# Reshaping a minibinder against a Zhouia four-helix bundle protein

The target, a four-helix bundle protein from Zhouia or possibly one domain of it: MAGYNSNSITQHEIYKKAINIFGISRAIASYVGDDQSILHLHNSEIKKDNYSAYLVMESMSLSQKIIKLHISKEYSSKRKHIKSLEKAISKLNSYCEYLEYNYSQAKDYIHLLRREISLFSKEKFKWEKELLEK

The starting binder, a three-helix design of 67 residues: SEEELEERIEELMEEAREALRKKLGDDEEKTEEVMEIIRHTIRHVAERFGLEIAVDMLLSHVKSLRS

Predicted starting complex, target first:
Amino acid sequence: MAGYNSNSITQHEIYKKAINIFGISRAIASYVGDDQSILHLHNSEIKKDNYSAYLVMESMSLSQKIIKLHISKEYSSKRKHIKSLEKAISKLNSYCEYLEYNYSQAKDYIHLLRREISLFSKEKFKWEKELLEK
Amino acid sequence: SEEELEERIEELMEEAREALRKKLGDDEEKTEEVMEIIRHTIRHVAERFGLEIAVDMLLSHVKSLRS
């Protein structure tokens, strides 16, 4: 079957939300760091720059983890990647809390991102049930 | 330049394919399925956020597949 079909992971809500989270995270990093590269933000002496880089890097990992979970055949591998997603959500929330508290100019962006992360977590639980139902 | 970034994307796509083939063994059908997912992601990111950001995302995928 060429291209995308109804079973393609890229059409799944969890994947769409992962991409949205990345987009918002990248916008936050551009706002915080004046369009500096992720590498420069990561290596900056300014903590808000570091945290904006962490936010982008962790958000990029969501789509990777979803793909790994999608292709997993074994129950133990599925469980491992579900746990990895849970850890990523926790880290994203932690980075959002830091930036919200320490850079009030980004507050509206952070609130938007926190809502998307919450919705992502709900979609993860729904997808987790689908993946483990056999 | 845009041309340089597009060339970089094609280089990284092939690196991703090789890393993925290694991870999945000789399962070419699954390899191509995952490669199409990655390509769709990168095209989408490039359209929304630009080619530099798409390169960053693709490089992240390559590193993940190699680990």
């Amino acid at each position: 079957m060429a291209g995308y079909n109804s079973n393609s992971i890229t059409q799944h809500e969890i994947y769409k939300k992962a991409i949205n989270i990345f987009g918002i995270s990248r916008a936050i990093a551009s706002y915080v760091g004046d369009d500096q590269s992720i590498l420069h933000l990561h290596n900056s002496e300014i903590k808000k720059d570091n945290y904006s880089a962490y936010l982008v890097m962790e958000s990029m990992s969501l789509s990777q983890k979803i793909i790994k979970l999608h292709i997993s055949k074994e129950y133990s591998s599925k469980r491992k990647h579900i746990k990895s997603l849970e850890k990523a959500i926790s880290k994203l929330n932690s980075y959002c809390e830091y930036l919200e508290y320490n850079y009030s100019q980004a507050k509206d962006y952070i609130h938007l991102l926190r809502r998307e992360i919450s919705l992502f977590s709900k979609e993860k639980f729904k997808w987790e049930k689908e993946l483990l139902e056999k | 330049s845009e041309e340089e970034l597009e060339e970089r994307i094609e280089e990284l796509m092939e690196e991703a394919r090789e890393a993925l083939r290694k991870k999945l063994g000789d399962d070419e059908e699954k390899t191509e399925e995952v490669m199409e997912i990655i390509r769709h992601t990168i095209r989408h990111v490039a359209e929304r956020f630009g080619l530099e950001i798409a390169v960053d995302m693709l490089l992240s995928h390559v590193k993940s597949l190699r680990s």

The site considered here spanned two helical stretches of the target, Gln11 to Arg26 and Met60 to Ile71, with the loop residues Asn7 and Lys73 alongside. Binding was never measured; every structure and effect below came from a predictive model.

Each mutant was compared with the parent sequence, meaning the best design up to that point. The starting binder could not be placed reliably on the target, so its residues had no dependable contacts.

## Positions across the binder's three helices

The first mutant, Leu24→Ala, shortened a hydrophobic side chain in the binder's helix 1. The prediction was essentially unchanged, and the placement remained uncertain.

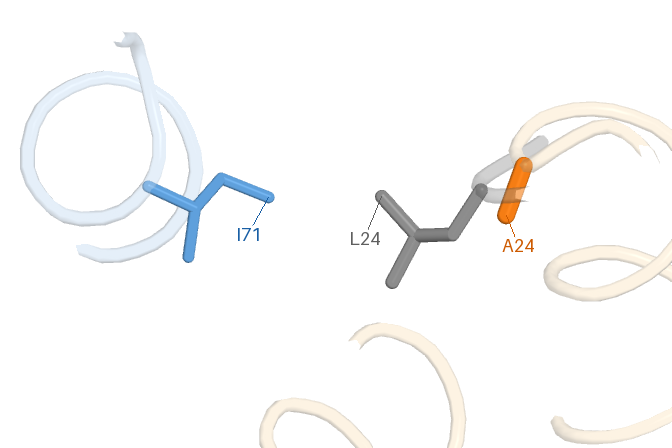
Leu24→Ala near target Ile71, with the old side chain gray, the new one orange and target residues blue. The close-ups each come from a single predicted structure, whose polar contacts are dashed; the discussion ignores those that don't recur across predictions.

Ser60→Ala removed a hydroxyl from helix 3. A predicted loss followed. With neither version reliably docked, no particular contact could account for it.

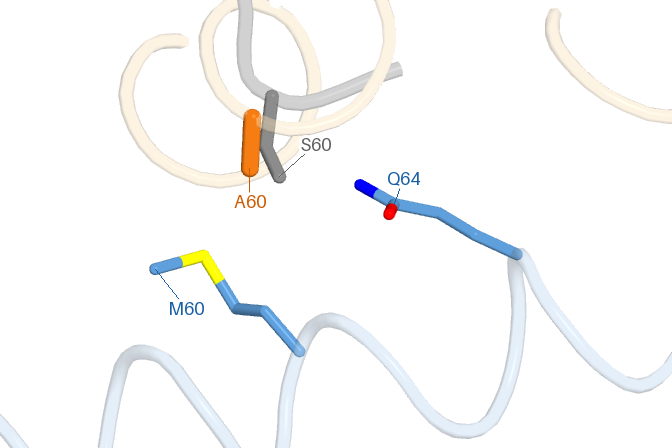
Ser60→Ala, shown with target Met60 and Gln64.

Lys30→Arg, in helix 2, kept a positive charge but spread it over a broader group. The predicted effect was neutral, and the binder still had no settled position.

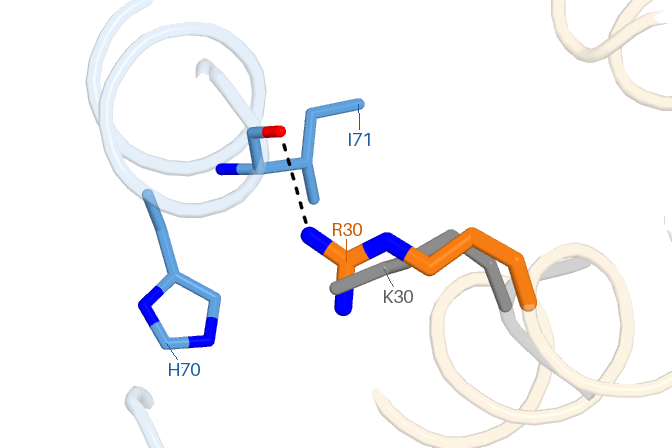
Lys30→Arg beside target His70 and Ile71.

Lys30→Val/Val34→Arg moved that charge one turn along helix 2, onto a formerly hydrophobic position. The pair produced a predicted loss, which the uncertain structures did not explain.

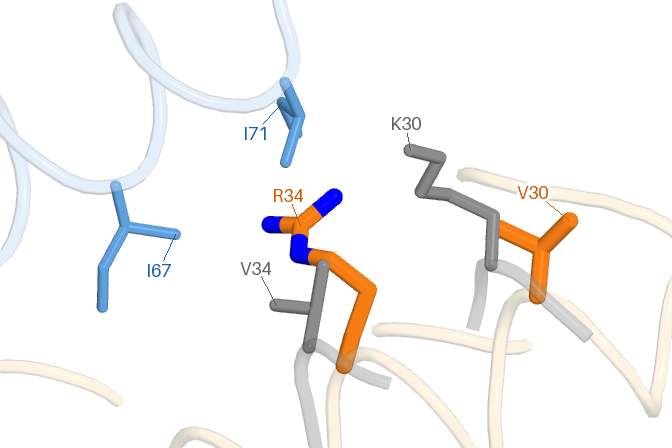
Lys30→Val/Val34→Arg with target Ile67 and Ile71.

Ile53→Val trimmed one carbon from a branched side chain in helix 3. It brought neither a predicted gain nor a loss, and no dependable interface emerged.

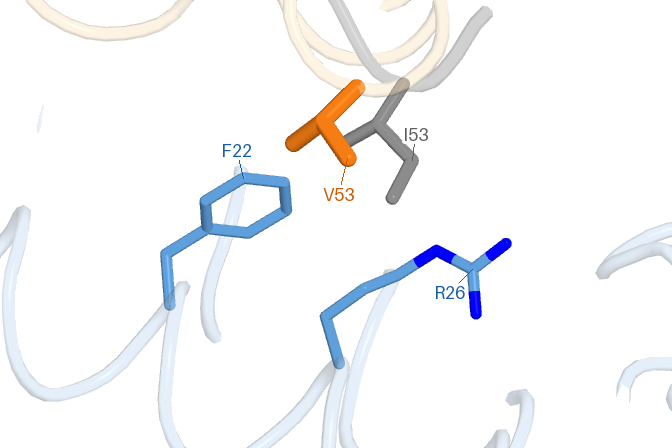
Ile53→Val near target Phe22 and Arg26.

Leu24→Met/Glu33→Asn put a more flexible side chain in helix 1 and removed a negative charge from helix 2. This was a predicted loss, again without trustworthy contacts to interpret. The starting sequence remained the parent.

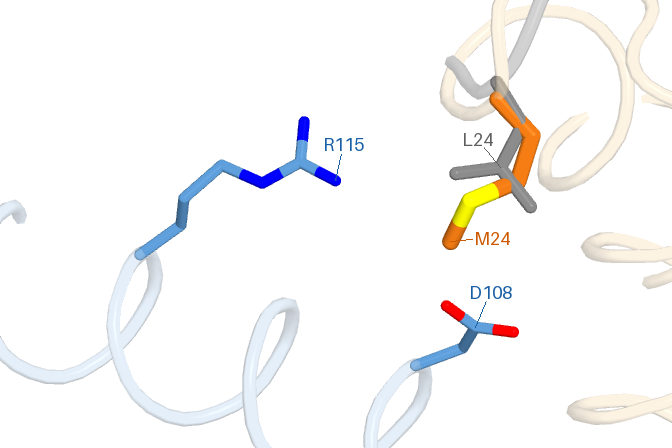
Leu24→Met with target Asp108 and Arg115, the old binder overlaid on the new pose.

## The surface around target Phe22

Phe49→Met/Met57→Phe exchanged an aromatic ring in helix 2 with a flexible chain in helix 3, neither of which had a known partner. The result was a predicted gain, and this mutant became the parent sequence.

The binder now had a defined position. Its Met49 lay against target Phe22 and Gly23, while its Phe57 met target Phe22 and Met60. Methionine could plausibly mold itself to the shallow surface that a glycine leaves, and phenylalanine suited the hydrophobic pair nearby. The two replacements shared the credit.

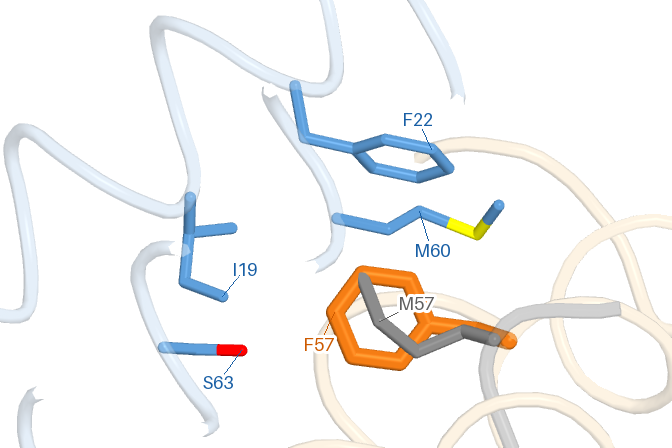
Met57→Phe among target Ile19, Phe22, Met60 and Ser63.

Met49→Val placed a short, branched residue where the binder had touched target Phe22 and Gly23. The predicted loss was large, and the docking became unreliable again. Valine probably lacked the reach to cover this patch, and it is also less favorable in a helix.

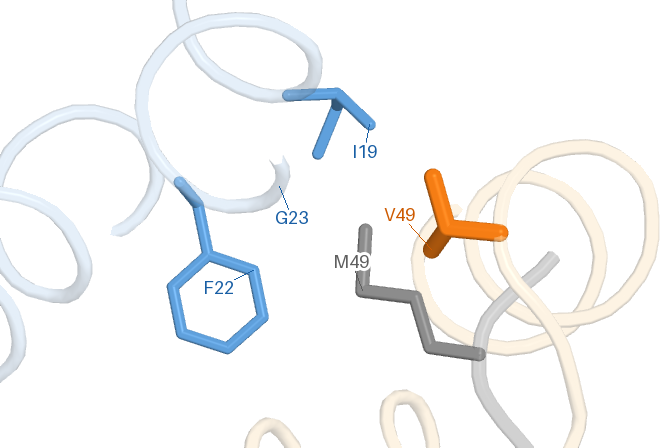
Met49→Val facing target Ile19, Phe22 and Gly23.

Lys30→Trp/Thr41→Leu/Val45→Met altered three positions along helix 2. Lys30 had grazed target Ile71 and Lys73, Thr41 had rested against Tyr15 and hydrogen-bonded to it, and Val45 had just reached Phe22. Together they caused a large predicted loss, leaving no credible placement. The added bulk may have crowded the interface, but no single replacement could be blamed.

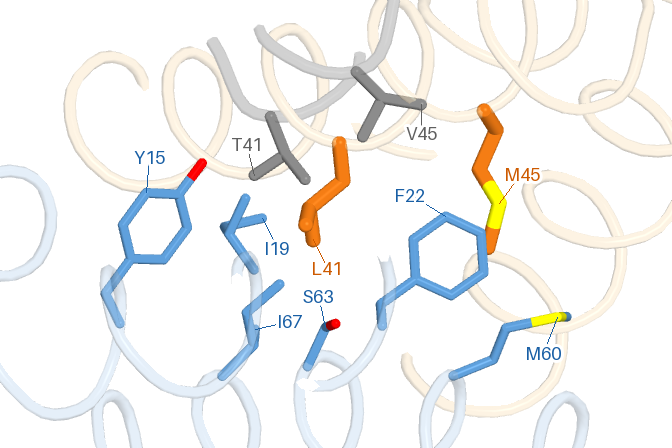
Thr41→Leu and Val45→Met with target Tyr15, Ile19, Phe22, Met60, Ser63 and Ile67.

## Around target Met60 and Gln64

Ser60→Gly removed a binder side chain that had touched target Met60 and hydrogen-bonded to Gln64. It gave a predicted gain and was carried forward.

Gly60 only brushed Gln64, and a hydrogen bond from binder Ser64 to target Lys68 disappeared. However, binder Phe57 gained contact with target Ile19 and Ser63, and binder His61 also reached Ser63. Having no side chain here may have let helix 3 settle closer. Alanine would not have freed as much room, although it had been tried on an earlier, undocked parent.

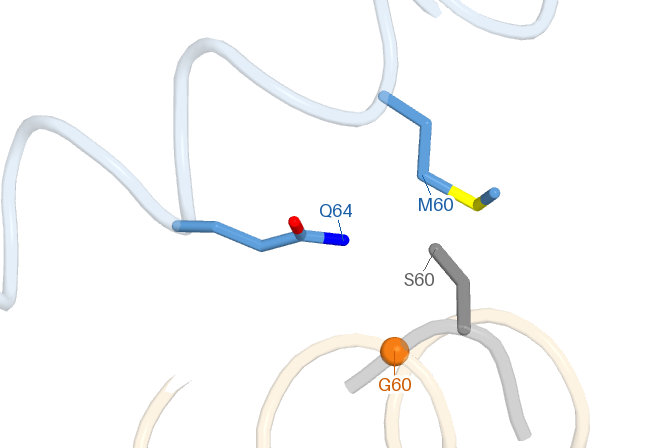
Ser60→Gly opposite target Met60 and Gln64.

Next came Gly25→Asn/Ile53→Thr/Asp56→Val. The binder's loop residue Gly25 had no persistent target contact, Ile53 lay against target Phe22 and Arg26, and Asp56 skimmed Met60. The combination registered a predicted loss.

Asn25 stayed clear of the target and Val56 rested on Met60. Thr53 kept Phe22 but lost Arg26, and binder His44 parted from target Ile19. Those missing contacts may have mattered, as might the loss of a flexible loop glycine.

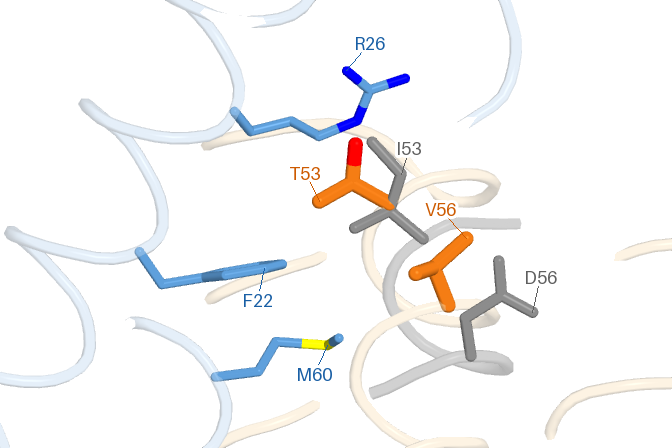
Ile53→Thr and Asp56→Val with target Phe22, Arg26 and Met60.

Asp56→Val was then made alone, at the position that had skimmed target Met60. A predicted gain made this the new parent sequence. Valine settled against Met60, although binder Phe57 let go of Ile19. A nonpolar side chain probably suited methionine better than a carboxylate, which is costly to shield from water. The preceding loss therefore seemed to involve one or both of the other replacements.

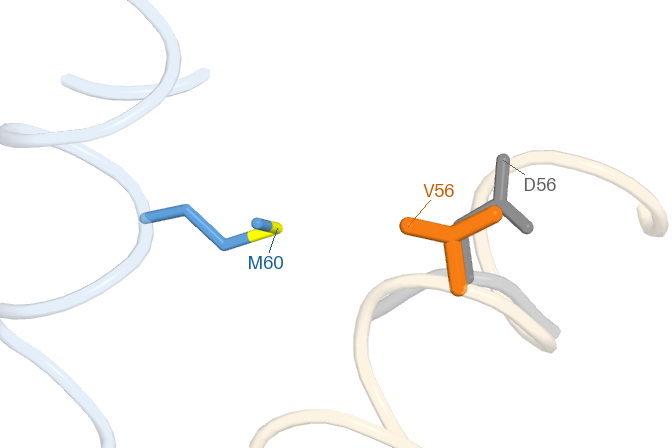
Asp56→Val next to target Met60.

Ser64→Ala changed a helix 3 residue that touched target Gln64 and made a backbone hydrogen bond with Lys68. This small replacement led to a large predicted loss, and the binder could no longer be placed with confidence. Alanine has the same backbone groups, so that bond alone did not explain the result. The serine hydroxyl may have helped shape the end of the helix or suited its polar surroundings.

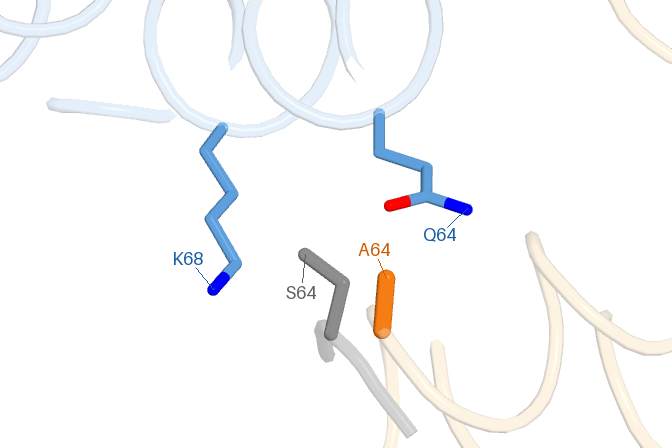
Ser64→Ala with target Gln64 and Lys68.

## The stretches around target Ile19 and Ile67

His44→Glu introduced a negative charge at a helix 2 position that contacted target Ile19. The model returned a predicted gain, and the replacement was kept. Glu44 touched the same isoleucine, so the contacts offered no explanation. Attraction to nearby target Lys16 was conceivable, though no salt bridge was identified.

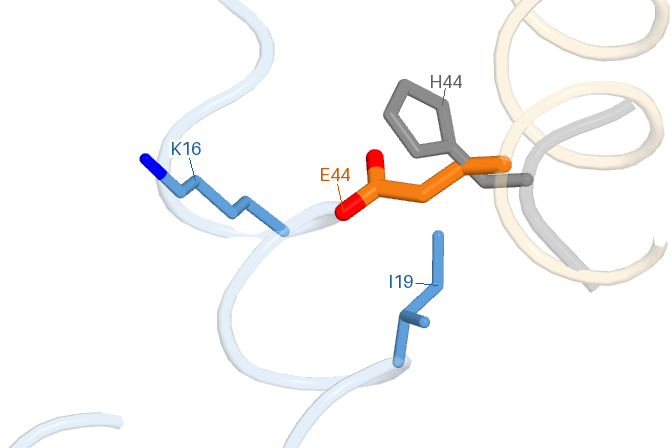
His44→Glu near target Lys16 and Ile19.

Phe57→Tyr added a hydroxyl to the binder ring nestled among target Phe22, Met60 and Ser63. The outcome was a predicted loss.

Tyr57 retained Phe22 and Met60, hydrogen-bonded to Ser63, and reached Gln64, where it made a backbone hydrogen bond. But the whole binder shifted. Its Ile37 left target Tyr15 for Ile9 and Ile67, its His40 met Thr10, and its Leu20 and Val34 lost Ile71 and Ile67, respectively. Accommodating the hydroxyl apparently cost more in hydrophobic fit than the new bonds repaid.

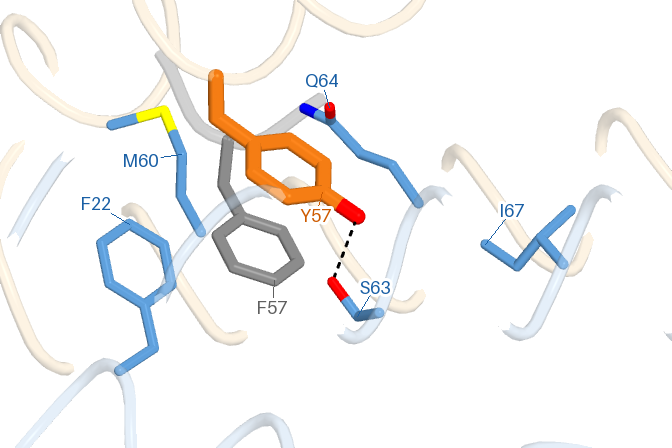
Phe57→Tyr with target Phe22, Met60, Ser63, Gln64 and Ile67.

Leu65→Tyr enlarged a helix 3 residue that lightly touched target Ile67 and Ile71. A large predicted loss resulted.

Tyr65 kept only a faint contact with Ile67. Binder Leu20 lost target Ile71, and binder Thr41 and Glu44 both lost Ile19. Binder Ile37 picked up target Ile9 and Thr10, while binder Lys30 came close to the similarly charged target Lys73. The ring may have been too bulky, disturbing how the binder's helices sat on the target.

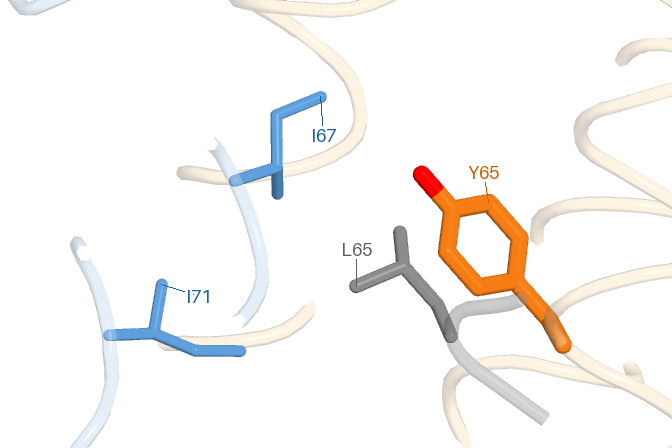
Leu65→Tyr beside target Ile67 and Ile71.

Glu44→Asn made the binder residue next to target Ile19 shorter and uncharged. Here the predicted loss was large.

Asn44 had no lasting target contact. Binder Thr41 gained Tyr15 and Phe57 regained Ile19, but Leu20 lost Ile71 and His61 lost Ile67. Unlike histidine and glutamate, asparagine seemed unable to reach Ile19, and its weak preference for helices may have added to the cost.

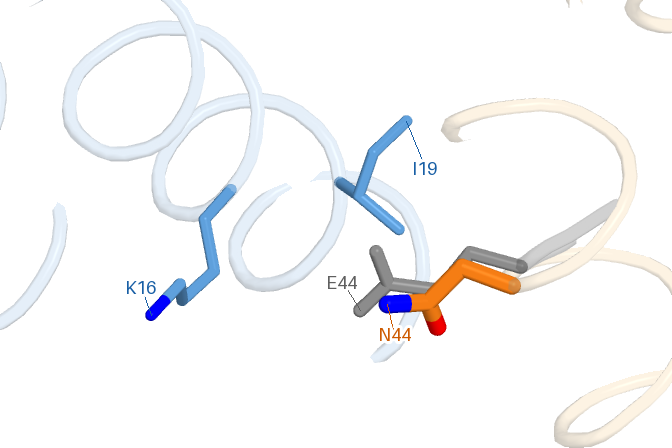
Glu44→Asn with target Lys16 and Ile19.

Thr41→Leu/Ile53→Thr/His61→Met spanned helices 2 and 3. Thr41 had touched target Ile19, and Ile53 had touched Phe22 and Arg26. His61 had lain along Ser63, Gln64 and Ile67, hydrogen-bonding to Ser63. This mutant delivered a predicted gain and replaced the parent sequence.

Leu41 covered both Tyr15 and Ile19. Thr53 kept its neighbors and added a hydrogen bond to Arg26, while Met61 kept its neighbors without the bond to Ser63. Binder Phe57 recovered Ile19 as Glu44 lost it. Broader hydrophobic coverage and the new polar contact could both have helped, but their effects were not separated. Leu41 and Thr53 had each appeared in a losing mutant, a reminder that a combination's result says little about any one member.

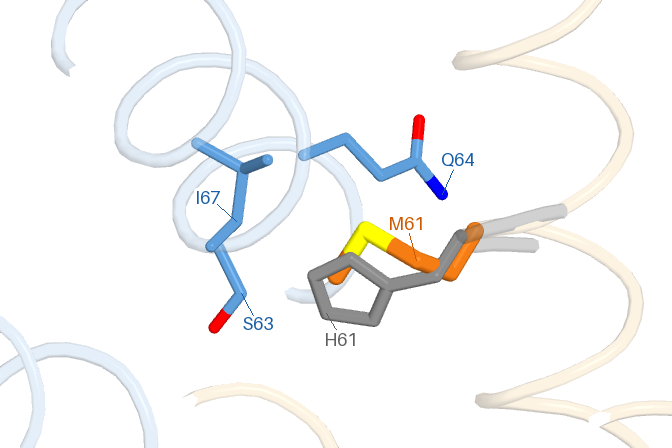
His61→Met along target Ser63, Gln64 and Ile67.

## The assembled interface

That mutant was the best design overall, with a confidently modelled interface and a large predicted gain over the start. It carried Thr41→Leu/His44→Glu/Phe49→Met/Ile53→Thr/Asp56→Val/Met57→Phe/Ser60→Gly/His61→Met.

Final sequence: SEEELEERIEELMEEAREALRKKLGDDEEKTEEVMEIIRHLIREVAERMGLETAVVFLLGMVKSLRS

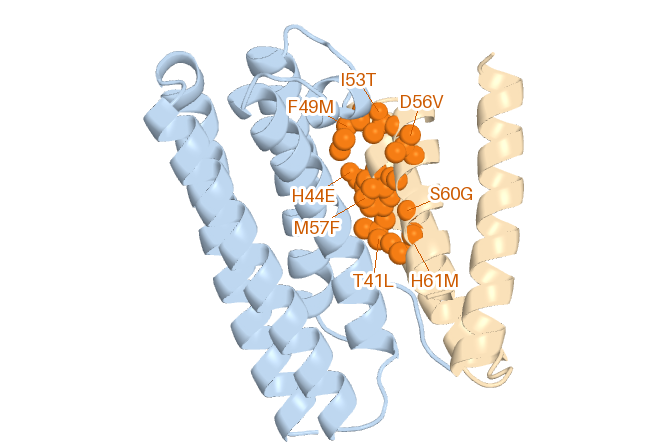
The final complex, with the target pale blue, the binder pale orange and side chains that differ from the start as orange spheres.

The predictions favored a hydrophobic center: flexible Met49 over target Phe22 and Gly23, and Phe57 among Ile19, Phe22, Met60 and Ser63. Leu41 and Met61, supported only in combination, extended it toward target Tyr15 and Ile67. Unchanged binder residues continued the surface, with Ile37 on Tyr15, Ile38 on Ile67, and Leu20, Lys23, Leu24 and Val34 around Ile71.

Polar contacts lined the modelled rim. Binder Glu33 hydrogen-bonded to target Asn7 and His70, Arg48 to Asn20, Thr53 to Arg26, and both the Ser64 backbone and Ser67 to Lys68. The predictions also preferred glycine at binder position 60, valine over aspartate at 56, and glutamate at 44, although none held a firm target contact in the final model.

They argued against a short, branched residue at 49, tyrosine at 57 or 65, asparagine at 44, and removing the hydroxyl at 64. On this target, they favored close nonpolar fit over hydrogen bonds gained by shifting the binder.